# Fitting an antibody to the helical face of a head to tail adaptor

A phenylalanine from an early helix of the head to tail adaptor sits beside leucines from much later in its sequence. Together with nearby polar and charged side chains, they form the site for an antibody Fv. Every structure here is computed, and every verdict on binding comes from assessing those modelled interfaces, with nothing measured.

The target sequence: MANNKSISDELMKKARGFLRITIENDEVINTEITTLIKACRQDLIRNGITSTKAESEEDSLIETAILLYLKAEFGLDNKNYEKYRNSYETLRTELSLTSDYVNEVVKNVE

The starting antibody: VH: QVQLLESGAVLARPGTSVKISCKASGFNIIDKPMHWVKQRPGQGLEWIGGNDLKKGKIMYDPKFQGRVTITADTSTSTVFMELSSLRSEDTAVYYCARVHLARLDYWGQGTLVTVSS VL: DIQMTQSPSSLSASVGDRVTITCKASQDIPLALSWYQQKPEKAPKSLIYYAKTLDDGVPSRFSGSGSGTDYTLTISSLQPEDFATYYCLQFFSSLLTFGGGTKVEIK

This is the structural model for those sequences.
Amino acid sequence: MANNKSISDELMKKARGFLRITIENDEVINTEITTLIKACRQDLIRNGITSTKAESEEDSLIETAILLYLKAEFGLDNKNYEKYRNSYETLRTELSLTSDYVNEVVKNVE
Amino acid sequence: QVQLLESGAVLARPGTSVKISCKASGFNIIDKPMHWVKQRPGQGLEWIGGNDLKKGKIMYDPKFQGRVTITADTSTSTVFMELSSLRSEDTAVYYCARVHLARLDYWGQGTLVTVSS
Amino acid sequence: DIQMTQSPSSLSASVGDRVTITCKASQDIPLALSWYQQKPEKAPKSLIYYAKTLDDGVPSRFSGSGSGTDYTLTISSLQPEDFATYYCLQFFSSLLTFGGGTKVEIK
């Protein structure tokens, strides 16, 4: 299921900028972007990342994952799809192996 | 704590081979790709190649024309780079480095290889 | 093969100055860029990865920005310990490529 957390205007501006979209009020474009962000969050959660992290707009690596996912999936640009998708999947895999992203509370003190 | 300890400096003659070791501690070398970087005296950094043991993938910069072989021994937690048919331009410091989150986050201290007649 | 053009090759600046170093990729490398600092006779040190994420222990005066082909490392207020050579690295291709380096000299 898609998550229901709202997407900030700031994240939408970053997403449009990353995709080189200058039109801010195109409902079709903005709906595609929000749909894909929600899909990315769900894909992260499906791969073991906590919902708290996957829904974060403050975590820089989660933001990067969202932007890479958008670069791969937005529109019909299949020229570099595999490279952009591989970049996303590599980051997703490394986050899923990082304790801060898969554990809610645990911190080792040495 | 992550550490990468490289083997000692080497003095070699042209046309011979050198094999550099990089012993890793603090992580499992199966879990993080290990790459090699060359730096000639007074020059910049040059990527040589890397080995991703989990994916079973090895990549080399074509500039080394098959003269480089990267291997690993998981039982000793050690990665190796062998450079054959040594030339004077192979005189350089060679670094091993660990890949994590699209960067080389830990580096060995470097191994100086000097190729002289 | 992705080429990285780093500029300037060297610069001189005073303590407190804002320093900007750029890397331009020959093709799109969506955020797959990292920055390194190297002091004489030392191994490089990772500063920034995924274009803008600071590595652990890196002072906040360092920042990264950019996307696509154009990336920037900024030192907001140069300190004496920032004398070093800086390199970018693209990690988008399986064949990694360093920029040529930027030597930062303190006046």

Antibody residues are marked heavy or light, and all others belong to the target. Numbering runs sequentially along each chain. Each variant is made from, and compared with, the best design so far, called the baseline.

## 1. What does light Y50D do?

Light Tyr50, in CDR-L2, rests against Thr64 and Leu91. With aspartate there, predicted affinity falls sharply. No reliable pose emerges, plausibly because a short, charged side chain is a poor substitute for a ring next to leucine.

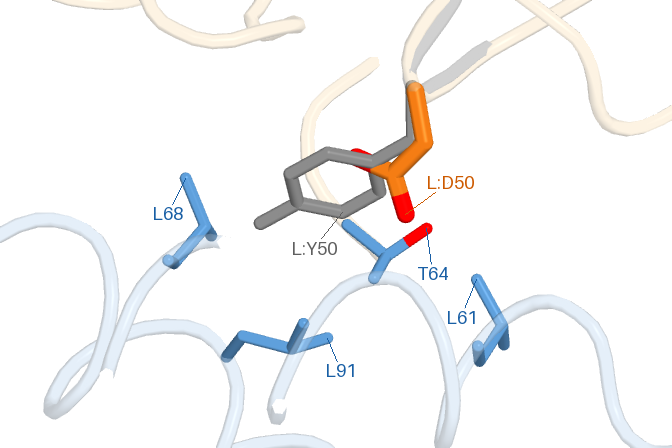
Light Y50D is overlaid on the baseline pose, with the old side chain gray, the new one orange, and target Leu61, Thr64, Leu68 and Leu91 blue. These views use one predicted model apiece and draw its polar contacts as dashes; the text follows the consensus of the predictions, so the two can differ.

## 2. How does the uncharged light Y50N compare?

Asparagine replaces the same tyrosine beside Thr64 and Leu91. This variant also underperforms badly in silico. Its placement is again uncertain, which suggests that losing the ring matters even when no charge is added.

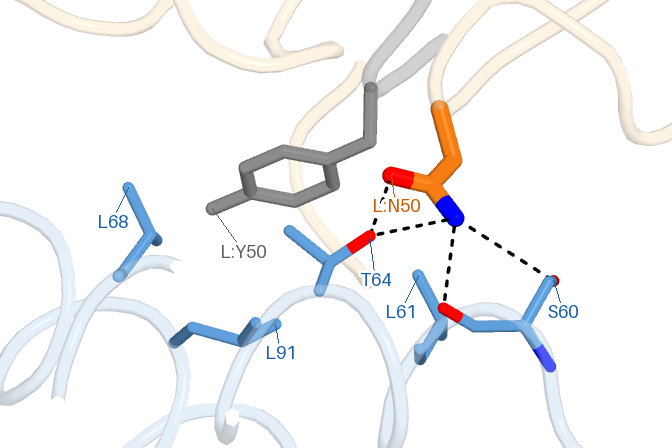
Light Y50N is shown with target Ser60, Leu61, Thr64, Leu68 and Leu91.

## 3. What follows from heavy H100N?

Heavy His100, in CDR-H3, only grazes Glu94 and Thr98. The replacement leaves predicted affinity about level, and histidine stays. Asparagine just brushes Glu94, so neither residue seems to contribute much.

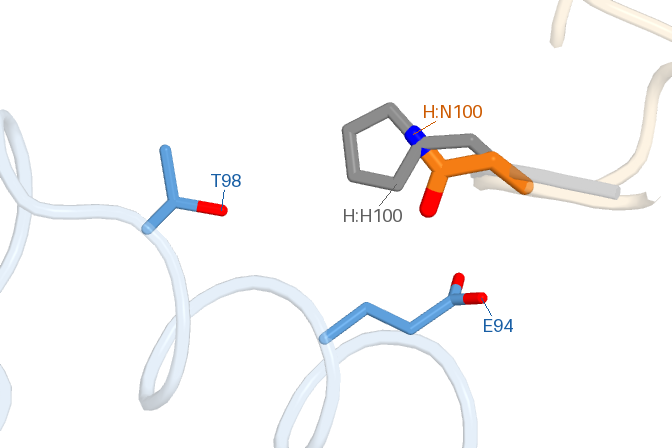
Heavy H100N appears beside target Glu94 and Thr98.

## 4. How does the site respond to light P30W?

Light Pro30, in CDR-L1, nestles against Phe18, Lys71 and Tyr84. The tryptophan variant is expected to be a far weaker binder. It cannot be placed with confidence, perhaps because the double ring is too large for this spot.

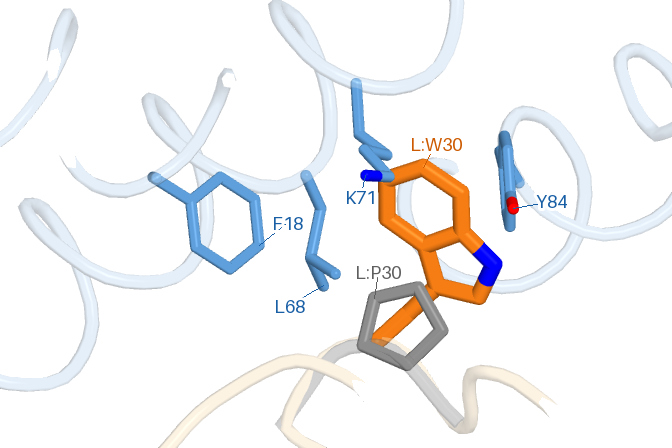
Light P30W is overlaid on the baseline pose near target Phe18, Leu68, Lys71 and Tyr84.

## 5. What does heavy L101R do near a glutamate?

Heavy Leu101, in CDR-H3, lies against Glu94 and hydrogen-bonds to it through the backbone. Predicted affinity is much lower with arginine. The model settles on no trustworthy pose, despite the opposite charges. Leucine may simply suit a helix that also carries Leu91 and Leu95.

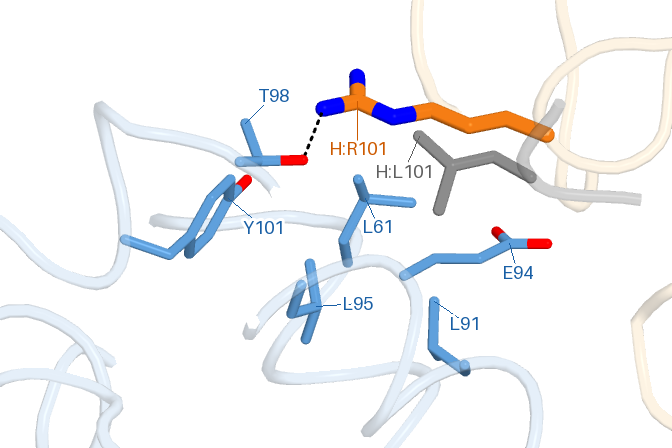
Heavy L101R is shown among target Leu61, Leu91, Glu94, Leu95, Thr98 and Tyr101.

## 6. What changes with heavy H100Y?

Tyrosine replaces the histidine that skims Glu94 and Thr98. The variant outperforms the starting design in silico and becomes the baseline.

Heavy Tyr100 hydrogen-bonds to Thr98, possibly helped by its longer reach. Contacts also shift elsewhere: light Asp28 and Pro30 give up Lys71 for Lys83, light Asp28 settles against Tyr84, and light Leu31 leaves Leu67. The gain may therefore involve more than the new bond.

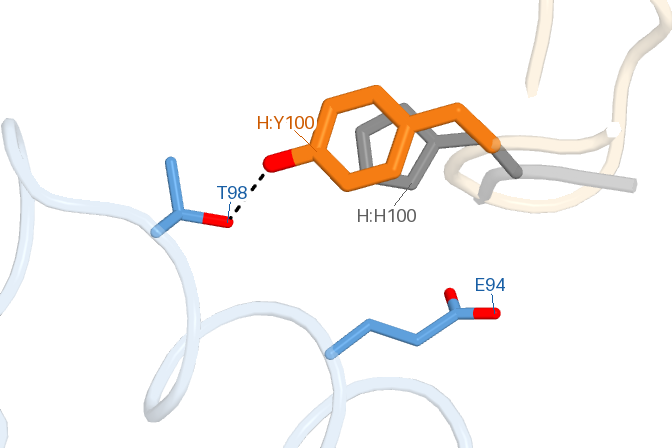
Heavy H100Y is drawn with target Glu94 and Thr98.

## 7. What is the effect of light F92I?

Light Phe92, in CDR-L3, now leans on Lys83. Predicted affinity hardly moves with isoleucine, and the baseline keeps phenylalanine. Isoleucine makes no lasting contact, but backbone hydrogen bonds appear from heavy Leu101 to Glu94 and from light Pro30 to Ser87, perhaps offsetting the loss.

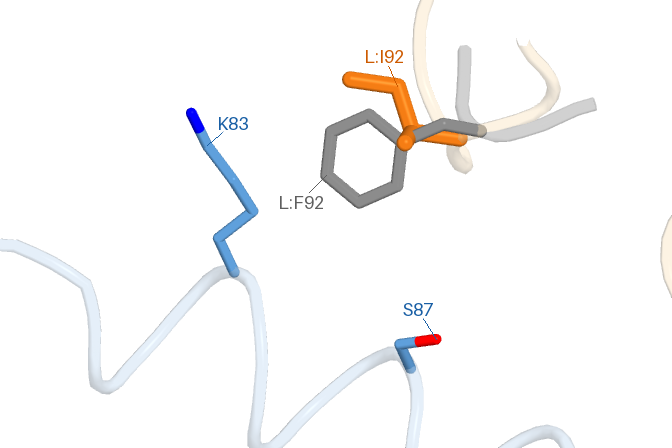
Light F92I appears with target Lys83 and Ser87.

## 8. How does light P30A fare?

In this baseline, light Pro30 touches Lys83 and Tyr84. Predicted affinity rises with alanine, and the replacement is carried forward. Light Ala30 still meets Tyr84 and gains a backbone hydrogen bond to Ser87. Removing proline's ring frees a backbone NH and relaxes the loop's geometry, which may let it fit the helix more comfortably.

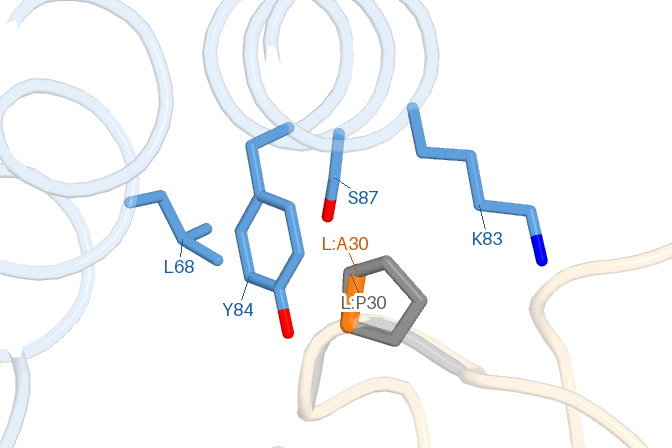
Light P30A is shown near target Leu68, Lys83, Tyr84 and Ser87.

## 9. What does light Y49W do in the framework?

Light Tyr49, just before CDR-L2, sits against Leu61. Tryptophan is predicted to destabilize the complex severely. It still reaches Leu61, but light Lys52 loses its contact with Glu63 and a hydrogen bond to Thr64. The larger ring may be nudging the neighboring loop out of position.

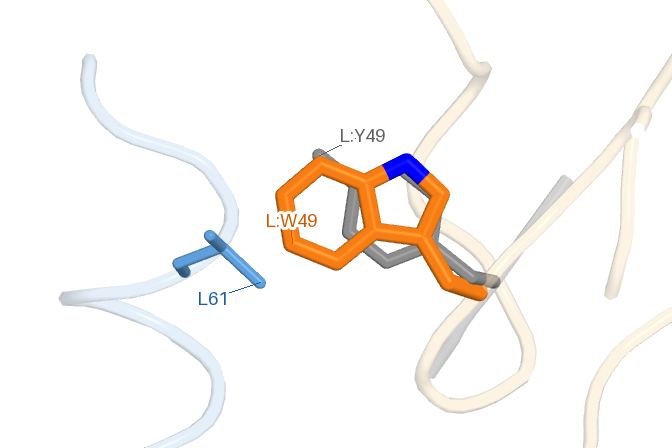
Light Y49W is drawn beside target Leu61.

## 10. Where does light L31M lead?

Light Leu31, in CDR-L1, contacts Phe18 and Leu68. The methionine variant underperforms in silico, so leucine remains. Methionine keeps both partners and adds Thr64, while light Lys52 no longer rests on Glu63. That loss, or the cost of ordering a flexible side chain, may outweigh the added contact.

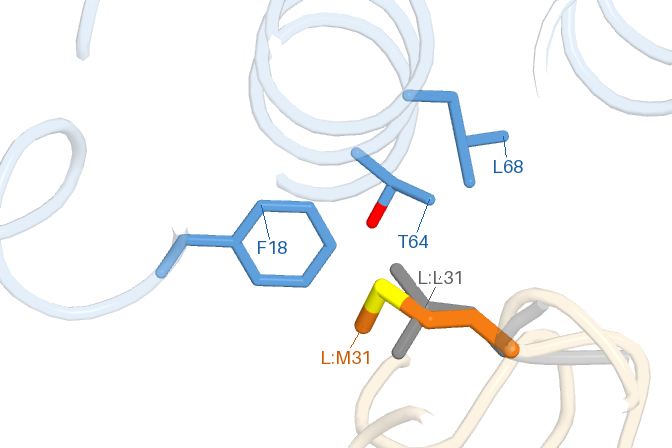
Light L31M appears with target Phe18, Thr64 and Leu68.

## 11. What do heavy V99A and light L31F do together?

Heavy Val99, in CDR-H3, has no consistent contact with the target, while light Leu31 touches Phe18 and Leu68. Predicted affinity is higher with the pair, and both replacements enter the baseline.

Light Phe31 spans Phe18, Thr64, Leu67 and Leu68, whereas heavy Ala99 still has no steady partner. Light Asp28 gains packing against Lys83. Hydrogen bonds from light Gln27 to Lys83 and light Ala30 to Ser87 disappear, as does the contact of light Tyr50 with Thr64. A rigid ring covering a hydrophobic patch is an appealing explanation, but the two replacements cannot be credited separately.

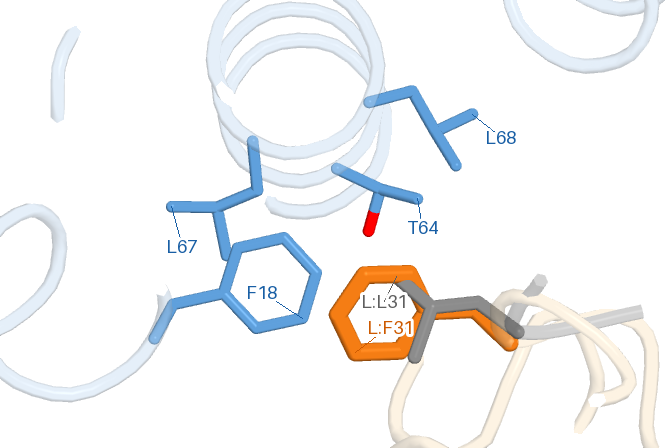
Light L31F is shown among target Phe18, Thr64, Leu67 and Leu68.

## 12. What happens with light F31N?

Asparagine replaces the ring lying across Phe18, Thr64, Leu67 and Leu68. Predicted affinity falls steeply. Of those partners only Leu67 remains, light Ser67 loses Phe18, and light Asp28 trades Lys83 for a salt bridge to Lys71. A small polar amide probably covers this greasy patch poorly.

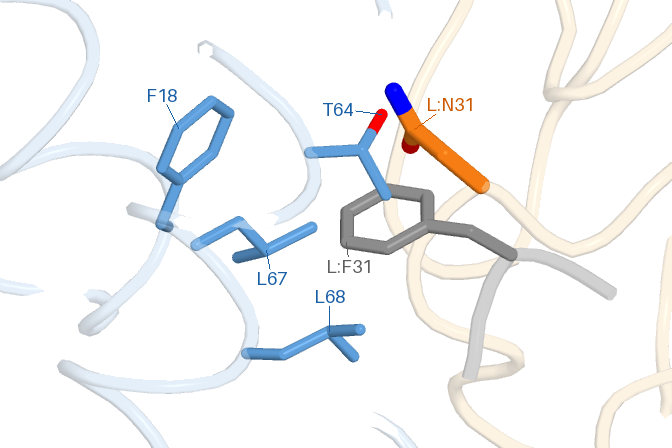
Light F31N is drawn with target Phe18, Thr64, Leu67 and Leu68.

## 13. How does light D28H affect the interface?

Light Asp28, in CDR-L1, presses against Lys83 and Tyr84, with a backbone hydrogen bond to the first and another hydrogen bond to the second. The histidine variant is expected to be a much weaker binder. Histidine keeps the Tyr84 interactions but loses Lys83, suggesting that a compact, negative side chain suits the lysine's surroundings.

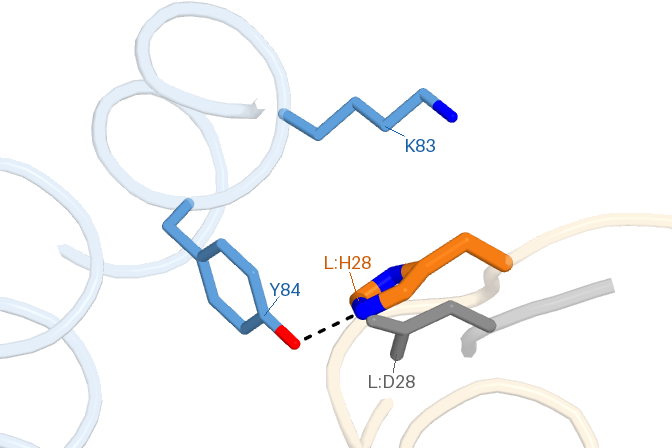
Light D28H appears beside target Lys83 and Tyr84.

## 14. What comes of heavy A102P?

Heavy Ala102, in CDR-H3, makes only glancing contact with Glu94. Proline is predicted to destabilize the complex substantially. It sits more fully against Glu94, but heavy Leu101 loses its backbone hydrogen bond to that residue. Proline's constrained backbone may distort the loop.

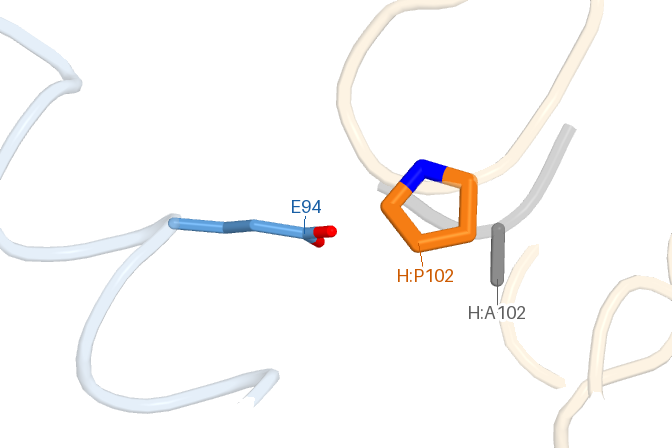
Heavy A102P is shown next to target Glu94.

## 15. How does light A30W behave in this baseline?

Light Ala30 rests on Tyr84. With tryptophan in its place, predicted affinity is far lower. As in variant 4, no dependable pose results, which strengthens the inference that space here is limited.

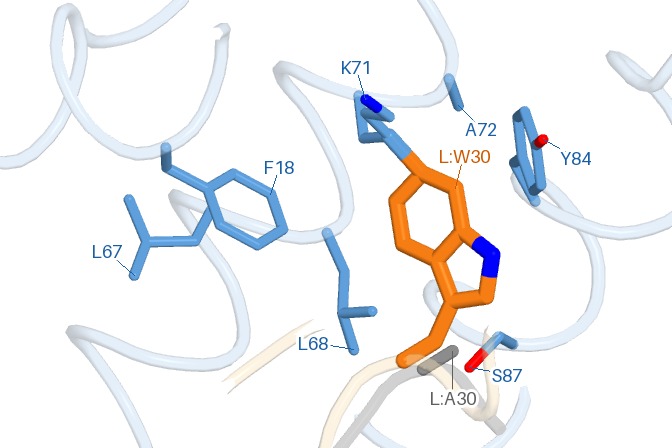
Light A30W is overlaid on the baseline pose among target Phe18, Leu67, Leu68, Lys71, Ala72, Tyr84 and Ser87.

## 16. What about heavy Y100H with light A30F?

Heavy Tyr100 hydrogen-bonds to Thr98, and light Ala30 touches Tyr84. The double variant underperforms in silico by a wide margin.

Histidine also bonds to Thr98 here, so that bond is not unique to tyrosine. Light Phe30 reaches Lys83, Tyr84 and Ser87, but light Asp28 loses its packing against the first two and its backbone bond to Lys83. Crowding by the ring would match the tryptophan results, though this variant cannot divide the blame between its replacements.

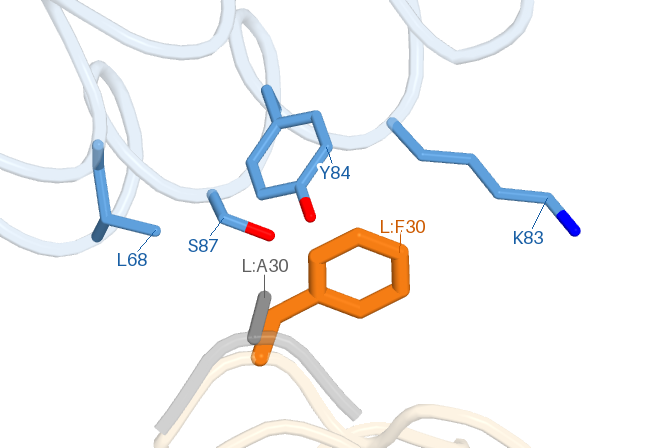
Light A30F is drawn with target Leu68, Lys83, Tyr84 and Ser87.

## What this target wants from a binder

The best design is variant 11, which carries heavy V99A and H100Y with light P30A and L31F. Its predicted affinity is far higher than that of the starting antibody, and its interface is modelled with confidence.

Its sequence: VH: QVQLLESGAVLARPGTSVKISCKASGFNIIDKPMHWVKQRPGQGLEWIGGNDLKKGKIMYDPKFQGRVTITADTSTSTVFMELSSLRSEDTAVYYCARAYLARLDYWGQGTLVTVSS VL: DIQMTQSPSSLSASVGDRVTITCKASQDIAFALSWYQQKPEKAPKSLIYYAKTLDDGVPSRFSGSGSGTDYTLTISSLQPEDFATYYCLQFFSSLLTFGGGTKVEIK

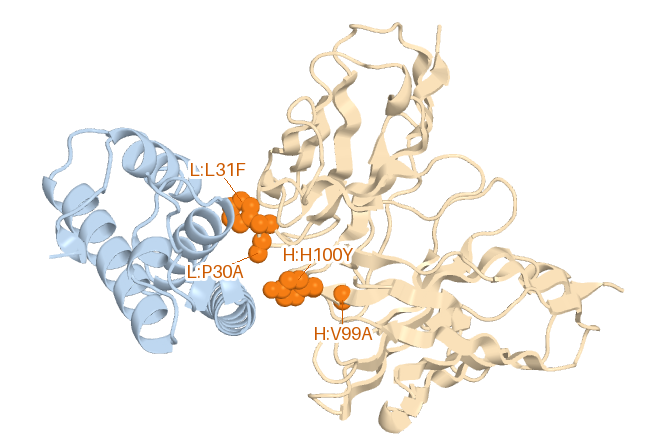
The final complex has the target in pale blue and the antibody in pale orange, with side chains that differ from the start as orange spheres.

The predictions favor an interface carried largely by the light chain. In CDR-L1, they prefer aspartate at light 28 beside Lys83 and Tyr84, a small residue at light 30, and a hydrophobic side chain at light 31 over Phe18, Leu67 and Leu68. Phenylalanine does best there, although it is only seen alongside heavy Ala99. Tyrosines at light 49 and 50 cover Leu61 and Leu91, while light Lys52 and Thr53, never varied, add polar links to Glu63 and Ser60.

On the heavy chain, the predictions favor tyrosine at 100 reaching Thr98 and leucine at 101 with its backbone bond to Glu94. They disfavor arginine at heavy 101, proline at heavy 102, histidine at light 28, bulky rings at light 30, tryptophan at light 49, and small polar residues at light 31 or 50. Methionine at light 31 carries a milder predicted penalty. Several of these replacements keep or add contacts of their own while other residues lose theirs, so each is best judged across the whole interface.